Tuning a minibinder against a Hit-like protein

The target is a Hit-like protein involved in cell-cycle regulation.

Target sequence: MINDEVSTMDNCIFCKIVAGQIPSAKVYEDHETFAFLDIAPANKGHCLVVPKKHMATVEEAAPEALAAMMRAAKKVARAISSAQGNTAYNIVVNNGREAGQIVFHLHLHVIPRYADDELVIDWERAKRRAKYASGEIEQVRLAIGKFL

Starting minibinder: MEERDIKFLKEGIELMDKGPTPSEMAKEFDKLIKKYGLTDEDLKSILKDNPEAAEMFEDLIDAGHTLYAILYLVAVVKSNPELYKEVFQ

The two are predicted to dock like this:
């Protein structure tokens, strides 16, 4: 590297946070990952775990990067529980715009859960369930299997 | 940029450089937006020559992440030499 011009994407908010150009409530960092509190949290202690390298989605990440993110999320979740007293948490990845991804820099949400917190993650309380027609689940299974 | 945009951005950059807590930033930026009467569209227009940044700003606003959208806007201006020069001339 002749010039250490930042490899950060100029238009990515999480790259700017990782680079320190936007202030954050950092809670964890190692050579591959950066974790900071969400400033509009679902519950107090809600943390985002991101790779330092810009990767938009799960598809862009090498398996090793995904593993590093999950290892960091595990450490962060334990630290959150020790500090906040929660006994449960969600780890969530919204991958793709239709899944609710807004910032296209891969991130895990670590969301501490509390008794009677009233937080609703949609499918757990969804009244909408998809239904398979007779034989359809097997057809879907086979179709997916063709690409694995 | 409009003169009011320039004044807002100058104060916003100075505020962010002081390193306040996220809670204090939320309060102070809310005050600045009200002080200058800036709408989300006014703020977005500052990024008109960078469509990707304008889209990120709008996506954050639409998702209800208003503070991050504003911090992002300020950081983009701060890191762009032409915009920074326009603010601090």

Every structure and binding outcome here comes from prediction, not measurement.

Problem: Binder Tyr68 rests on target Ile13, Ile17 and Ile39, while Ala53 and Val76 graze the target. Does Ala53Ser/Tyr68Lys/Val76Ile do anything to binding?

Solution: Yes, it greatly weakens predicted binding, so the starting sequence remains the working design. The binder shifts, and Lys68 forms a salt bridge with target Asp38 but leaves Ile13 and Ile17. A charge is probably a poor replacement for a ring on this greasy patch.

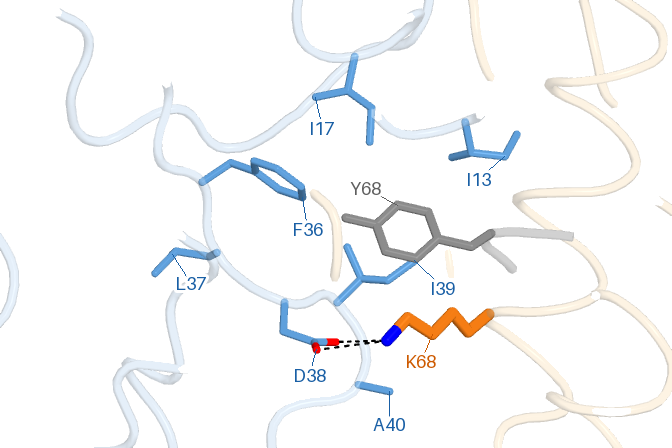
Tyr68Lys near target Ile13, Ile17, Asp38 and Ile39, with the old side chain gray, the new one orange and target residues blue. Throughout, dashed lines are the polar contacts of just the one model drawn; the text goes by what most predictions agree on, which may be fewer bonds.

Problem: Binder Tyr72 hydrogen-bonds to the backbone of target Asn11 and lies against Ile13 and Lys16; binder Ala53 and Asp59 make only glancing contact. Does Ala53His/Asp59Val/Tyr72Ile improve, impair or maintain binding?

Solution: It likely impairs it severely. No reliable bound arrangement emerges, so the cause is uncertain, though isoleucine lacks tyrosine's hydrogen-bonding hydroxyl.

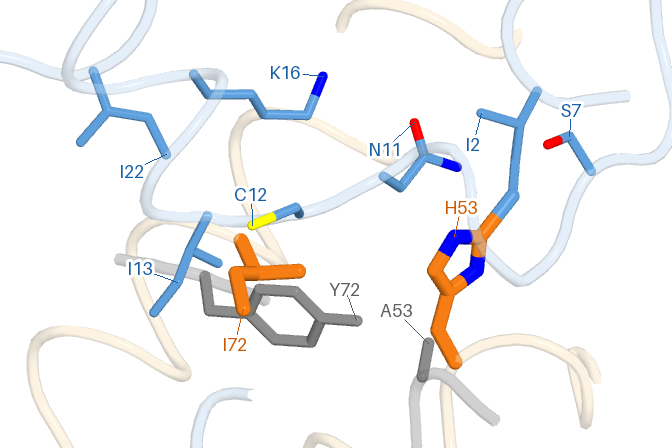
Tyr72Ile and Ala53His near target Asn11, Ile13 and Lys16.

Problem: Binder Glu52 hydrogen-bonds to target Asn11, Ala75 meets target Ile22, and Glu55 has no steady partner. What is the net effect of Glu52Arg/Glu55Gln/Ala75Phe?

Solution: A large predicted loss. Arg52 turns to target Glu5, and Phe75 spreads over target Lys16, Gln21 and Ile22. Binder positions 50 and 52 both lose hydrogen bonds to Asn11, which may outweigh the added packing.

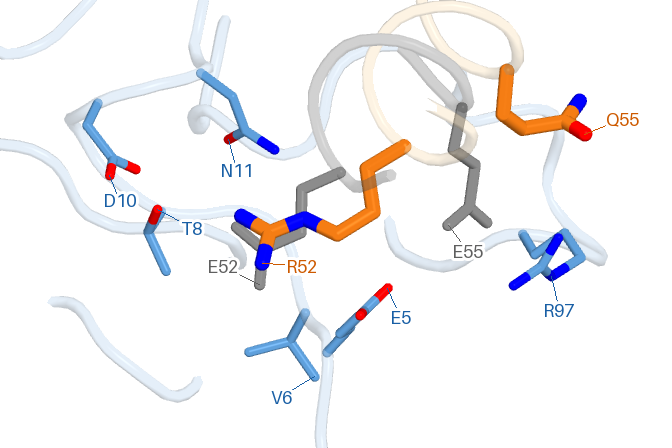
Glu52Arg and Glu55Gln near target Glu5, Asn11 and Arg97.

Problem: Binder Tyr68, on helix 5, covers target Ile13, Ile17 and Ile39. Does Tyr68Trp change binding at all?

Solution: Yes, it strengthens predicted binding, and this mutant becomes the working design. Trp68 keeps those partners and adds target Phe14, Phe36, Asp38 and Leu48. Its larger double ring seems to fill a hydrophobic hollow that tyrosine only partly occupies.

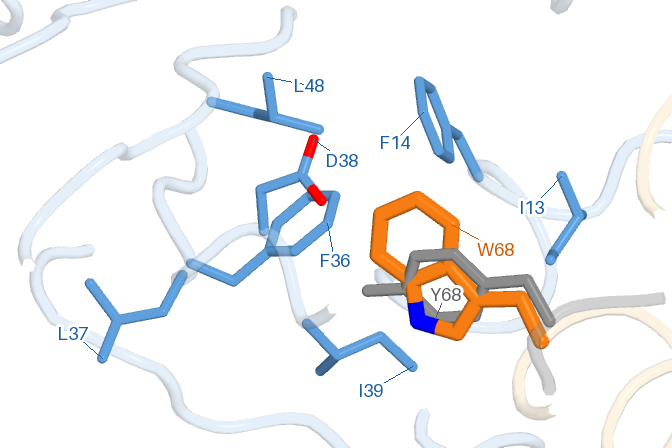
Tyr68Trp among target Ile13, Phe14, Phe36, Ile39 and Leu48.

Problem: Binder Met16 and His65 touch target Ile22 and Ala40 respectively, and Asn50 hydrogen-bonds to target Asn11. Will Met16Gln/Asn50His/His65Tyr improve, impair or maintain binding?

Solution: It likely impairs it. Tyr65 keeps Ala40, but Gln16 only skims the target, and neither His50 nor Glu52 bonds to Asn11. Both looser packing and lost hydrogen bonds could contribute.

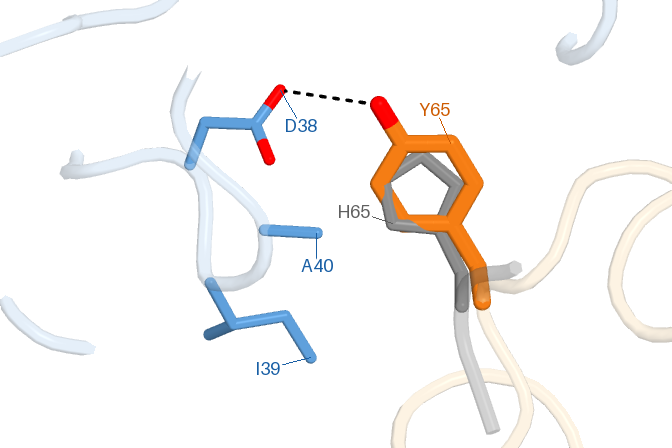
His65Tyr beside target Asp38, Ile39 and Ala40.

Problem: Binder Asp62 has no steady partner, His65 leans on target Ala40, and Trp68 fills the hollow. What is the net effect of Asp62Asn/His65Glu/Trp68Tyr?

Solution: A large loss in modelled binding. Tyr68 retreats to the target's isoleucines, while Glu65 puts a negative charge near target Asp38. Repulsion probably compounds the lost packing.

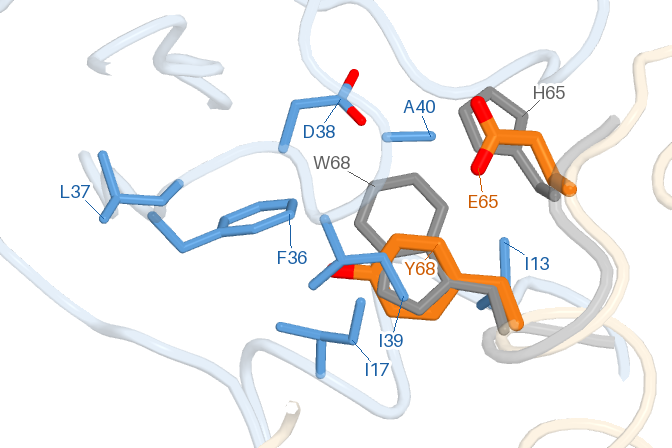
Trp68Tyr and His65Glu near target Ile13, Asp38 and Ala40.

Problem: Binder Met25 sits against target Pro23, Asp59 now forms a salt bridge with target Arg97, and Tyr72 holds target Asn11. Does Met25Val/Asp59Gln/Tyr72His affect binding?

Solution: Yes, predicted binding falls sharply. The binder cannot be placed with confidence, so contacts offer no explanation. One guess is that histidine is too short to reproduce tyrosine's bond to the target backbone.

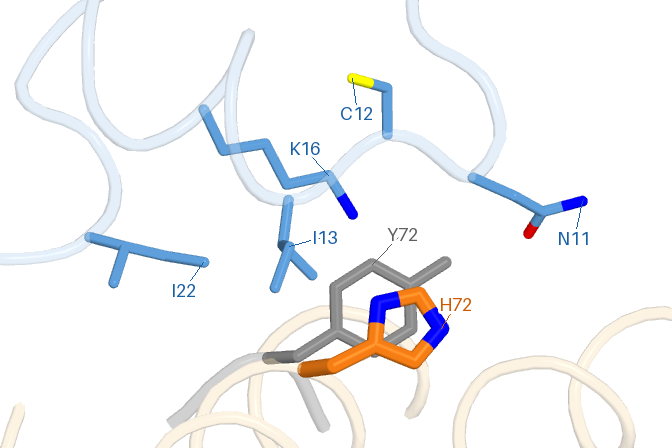
Tyr72His near target Asn11, Ile13 and Lys16.

Problem: Binder Asp59, on helix 4, pairs with target Arg97. Does Asp59Glu improve, impair or maintain binding?

Solution: It likely maintains it, and the substitution is not kept. Glu59 makes the same salt bridge, so the longer acid apparently adds little.

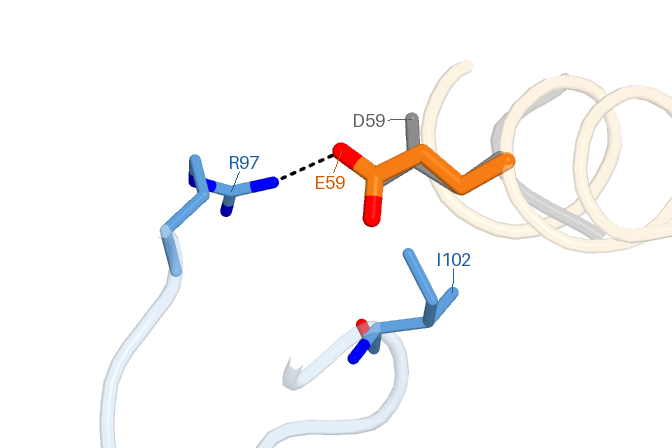
Asp59Glu with target Arg97 and Ile102.

Problem: Binder Glu52 bonds to target Asn11, Glu55 brushes target Arg97, and Ala75 meets target Ile22. What is the net result of Glu52Ala/Glu55Thr/Ala75Leu?

Solution: A large predicted loss. Ala52 lets go of Asn11, and the binder shifts, placing Leu75 against target Asn11, Cys12, Ile13 and Lys16. The missing hydrogen bond, extra bulk at 75, or both may unseat it.

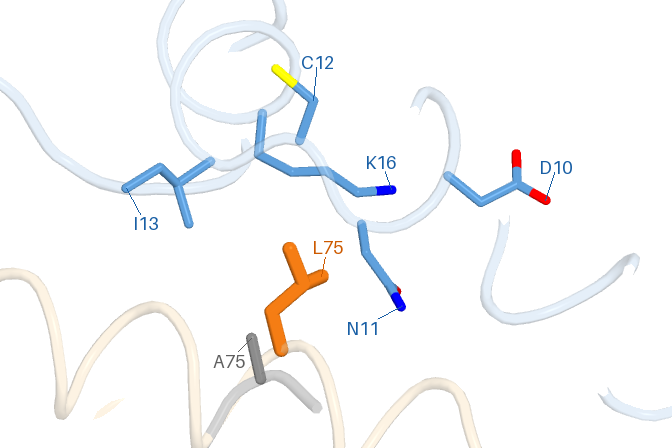
Ala75Leu near target Asn11, Cys12, Ile13 and Lys16, with the old binder overlaid on the new pose.

Problem: Binder Glu14 lies off the interface, Asp59 pairs with target Arg97, and Trp68 occupies the hollow. Does Glu14Lys/Asp59Ala/Trp68Tyr do anything to binding?

Solution: Yes, it is predicted to weaken it greatly. The salt bridge disappears, and Tyr68 falls short of target Phe14, Phe36 and Leu48. Given tryptophan's earlier gain on its own, the smaller ring is the main suspect.

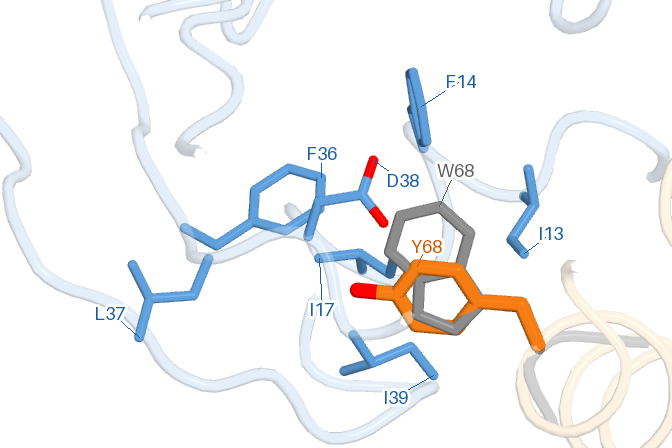
Trp68Tyr among target Ile13, Phe14, Ile17 and Phe36.

Problem: Binder Glu14, on helix 1, has no lasting target contact. Does Glu14Lys alone improve, impair or maintain binding?

Solution: It likely maintains it, and Glu14 stays. Lysine finds no partner either, which suggests the previous mutant's loss comes from its other substitutions.

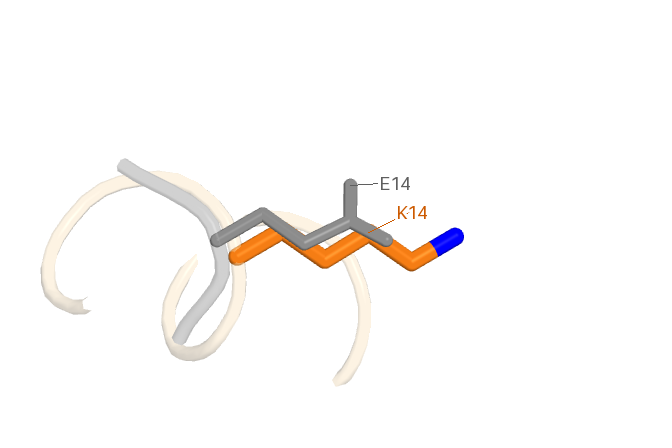
Glu14Lys, with no target residue close enough to show.

Problem: Binder Glu52 bonds to target Asn11, Ala53 grazes that residue, and Ala63 rests on target Ile102. What is the net effect of Glu52Tyr/Ala53Thr/Ala63Gly?

Solution: A large computed loss, with no trustworthy pose to explain it. Larger side chains might crowd Asn11, and flexible glycine might loosen binder helix 4.

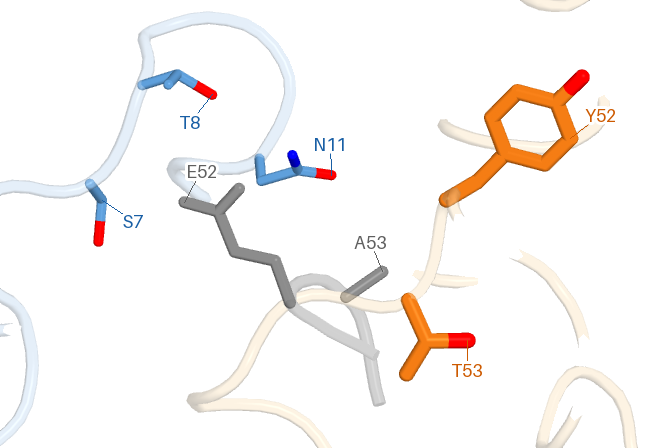
Glu52Tyr and Ala53Thr, overlaid on the earlier pose near target Ser7, Thr8 and Asn11.

Problem: Binder Pro22 and His65 touch target Ala25 and Ala40 respectively, while Met56 skims target Asn11 through Ile13. Does Pro22Ile/Met56Gln/His65Leu change binding?

Solution: Yes, it strengthens predicted binding, and all three substitutions enter the working design. Binder Ile22 settles against target Pro23 and Ser24, while Gln56 and Leu65 make only light contact. Better packing from helix 2 is plausible, but no substitution is tested alone.

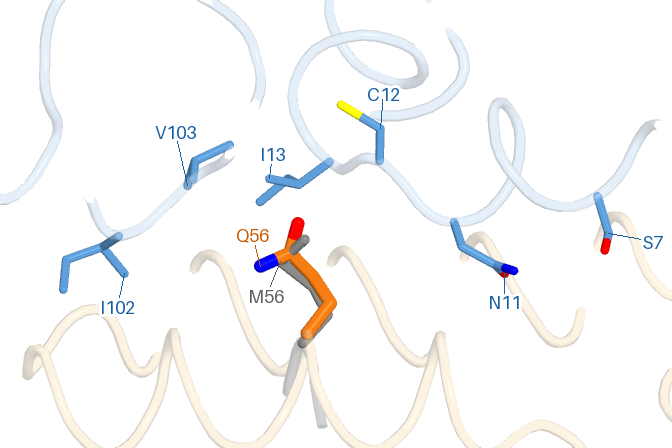
Met56Gln near target Asn11, Cys12, Ile13, Ile102 and Val103.

Problem: Binder Leu15 has no steady partner, Asp59 pairs with target Arg97, and Ala63 meets target Ile102. Will Leu15His/Asp59Ala/Ala63Ser improve, impair or maintain binding?

Solution: It likely maintains it, leaving the working design unchanged. His15 stays clear of the target, and Ala59 and Ser63 merely brush Ile102. The salt bridge appears dispensable, perhaps because water competes for its charges.

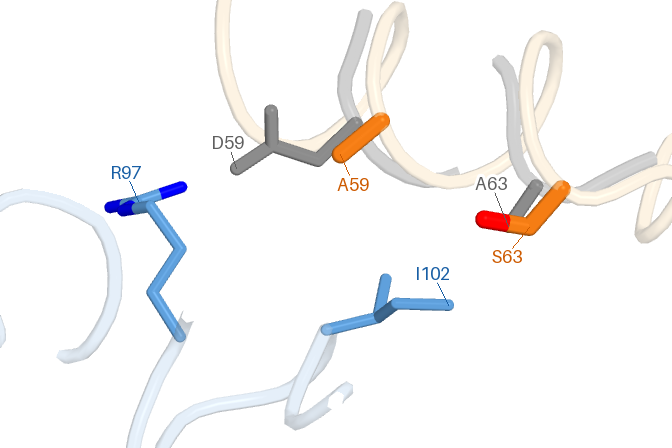
Asp59Ala and Ala63Ser near target Arg97 and Ile102.

Problem: Binder Tyr72 engages target Asn11, Ile13 and Lys16, while Leu65 and Val76 touch the target lightly. What is the net effect of Leu65Ser/Tyr72Ala/Val76Ile?

Solution: A large predicted loss. Ala72 reaches only Ile13, binder Glu52 also releases Asn11, and Ser65 and Ile76 remain marginal. Removing tyrosine's ring and hydroxyl probably undermines the hold on this target loop.

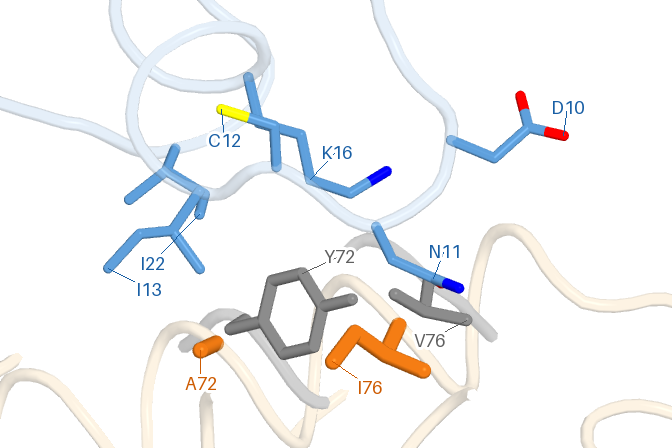
Tyr72Ala and Val76Ile near target Asn11, Ile13 and Lys16.

Problem: Binder Ala54 makes no lasting contact, while Asp59 and Ala63 meet target Arg97 and Ile102 respectively. Does Ala54Lys/Asp59Ala/Ala63Ser do anything to binding?

Solution: Not really: the prediction is neutral, and the mutant is set aside. Lys54 finds no partner, and Ala59 and Ser63 graze Ile102, again suggesting that the salt bridge contributes little.

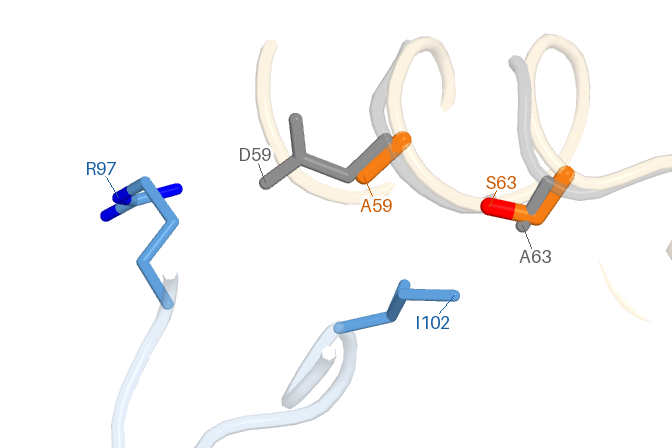
Ala63Ser and Asp59Ala beside target Arg97 and Ile102.

Problem: Binder Asp17 has no steady partner, binder Ile22 lies on target Pro23 and Ser24, and Trp68 fills the hollow. Does Asp17Asn/Ile22Pro/Trp68Tyr improve, impair or maintain binding?

Solution: It likely impairs it. Pro22 touches target Ile39 instead, and Tyr68 hydrogen-bonds to that residue's backbone but packs against only Ile13 and Ile39. The new bond apparently cannot repay the lost hydrophobic contact.

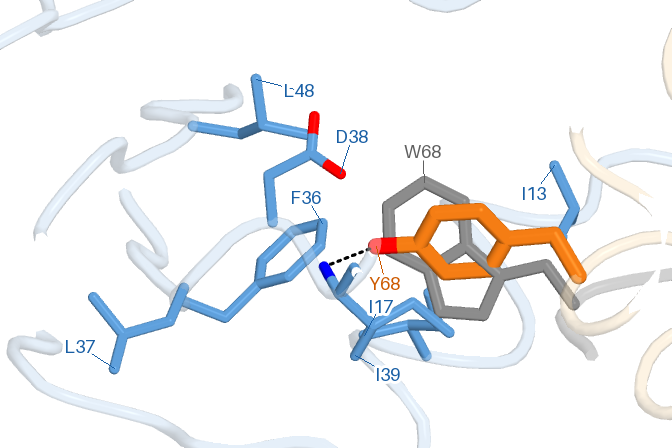
Trp68Tyr near target Ile13, Phe36, Ile39 and Leu48.

Problem: Binder Leu60 and Ala63 rest on target Ile13 and Ile102 respectively, and Ser79 grazes target Lys16. What is the net result of Leu60Tyr/Ala63Ser/Ser79Lys?

Solution: A large loss in expected binding, although Tyr60 reaches both isoleucines and Lys79 forms a salt bridge with target Asp10. Binder Ile22, Glu52 and Trp68 each lose some packing. Since Ser63 appears in neutral mutants, suspicion falls on bulky Tyr60 or on Lys79.

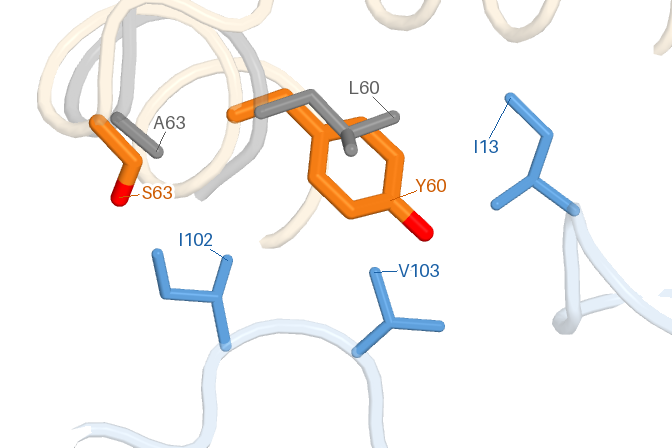
Leu60Tyr and Ala63Ser near target Ile13, Ile102 and Val103.

Problem: Binder Met25 touches target Pro23, Ile46 on helix 3 has no steady target contact, and Asp59 pairs with target Arg97. Does Met25Val/Ile46Val/Asp59Ala affect binding?

Solution: Yes, it strengthens predicted binding, and this mutant becomes the working design. Val25 keeps Pro23, binder Met16 replaces binder Ile22 against that proline, and Ala59 gives up the salt bridge. These modest rearrangements do not clearly explain the gain.

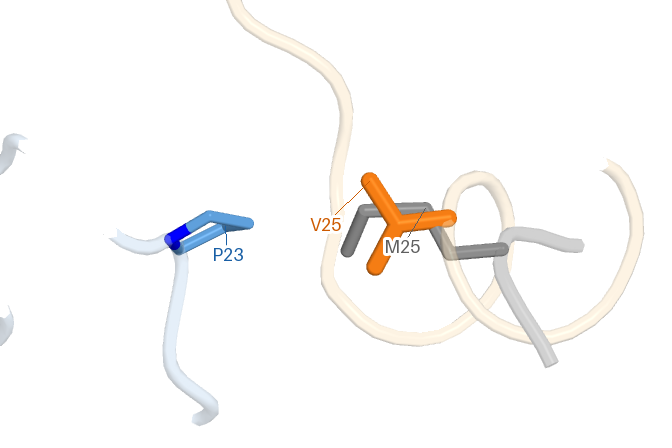
Met25Val against target Pro23.

That last mutant is the best overall and is predicted to bind far better than the start. It carries Pro22Ile/Met25Val/Ile46Val/Met56Gln/Asp59Ala/His65Leu/Tyr68Trp.

Final sequence: MEERDIKFLKEGIELMDKGPTISEVAKEFDKLIKKYGLTDEDLKSVLKDNPEAAEQFEALIDAGLTLWAILYLVAVVKSNPELYKEVFQ

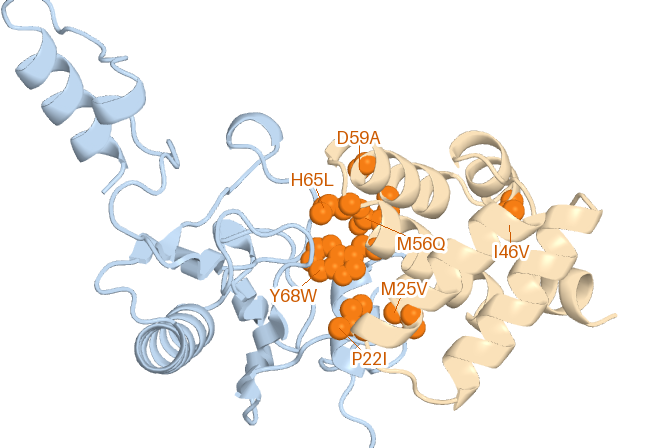
The final complex, with the target pale blue, the binder pale orange and side chains that differ from the start as orange spheres.

The predictions favor a binder anchored by helix 5. The clearest preference is tryptophan at 68, reaching into the hollow lined by target Ile13, Phe14, Ile17, Phe36, Ile39 and Leu48. They also favor binder Tyr72 and Glu52 as hydrogen-bonding partners for target Asn11. Every mutant replacing either fares far worse, although each carries other substitutions too.

Around these anchors, the favored side chains are nonpolar and modest in size. Binder Met16, Ile22 and Val25 cover the target loop at Pro23 and Ser24, Leu60 meets target Ile13, Leu67 meets target Ile39, and Leu71 and Ala75 meet target Ile22. The salt bridge to target Arg97 looks optional. The predictions argue against a smaller or charged residue at binder position 68 and, more tentatively, against an acid at 65 beside target Asp38 or extra bulk at 60 and 75.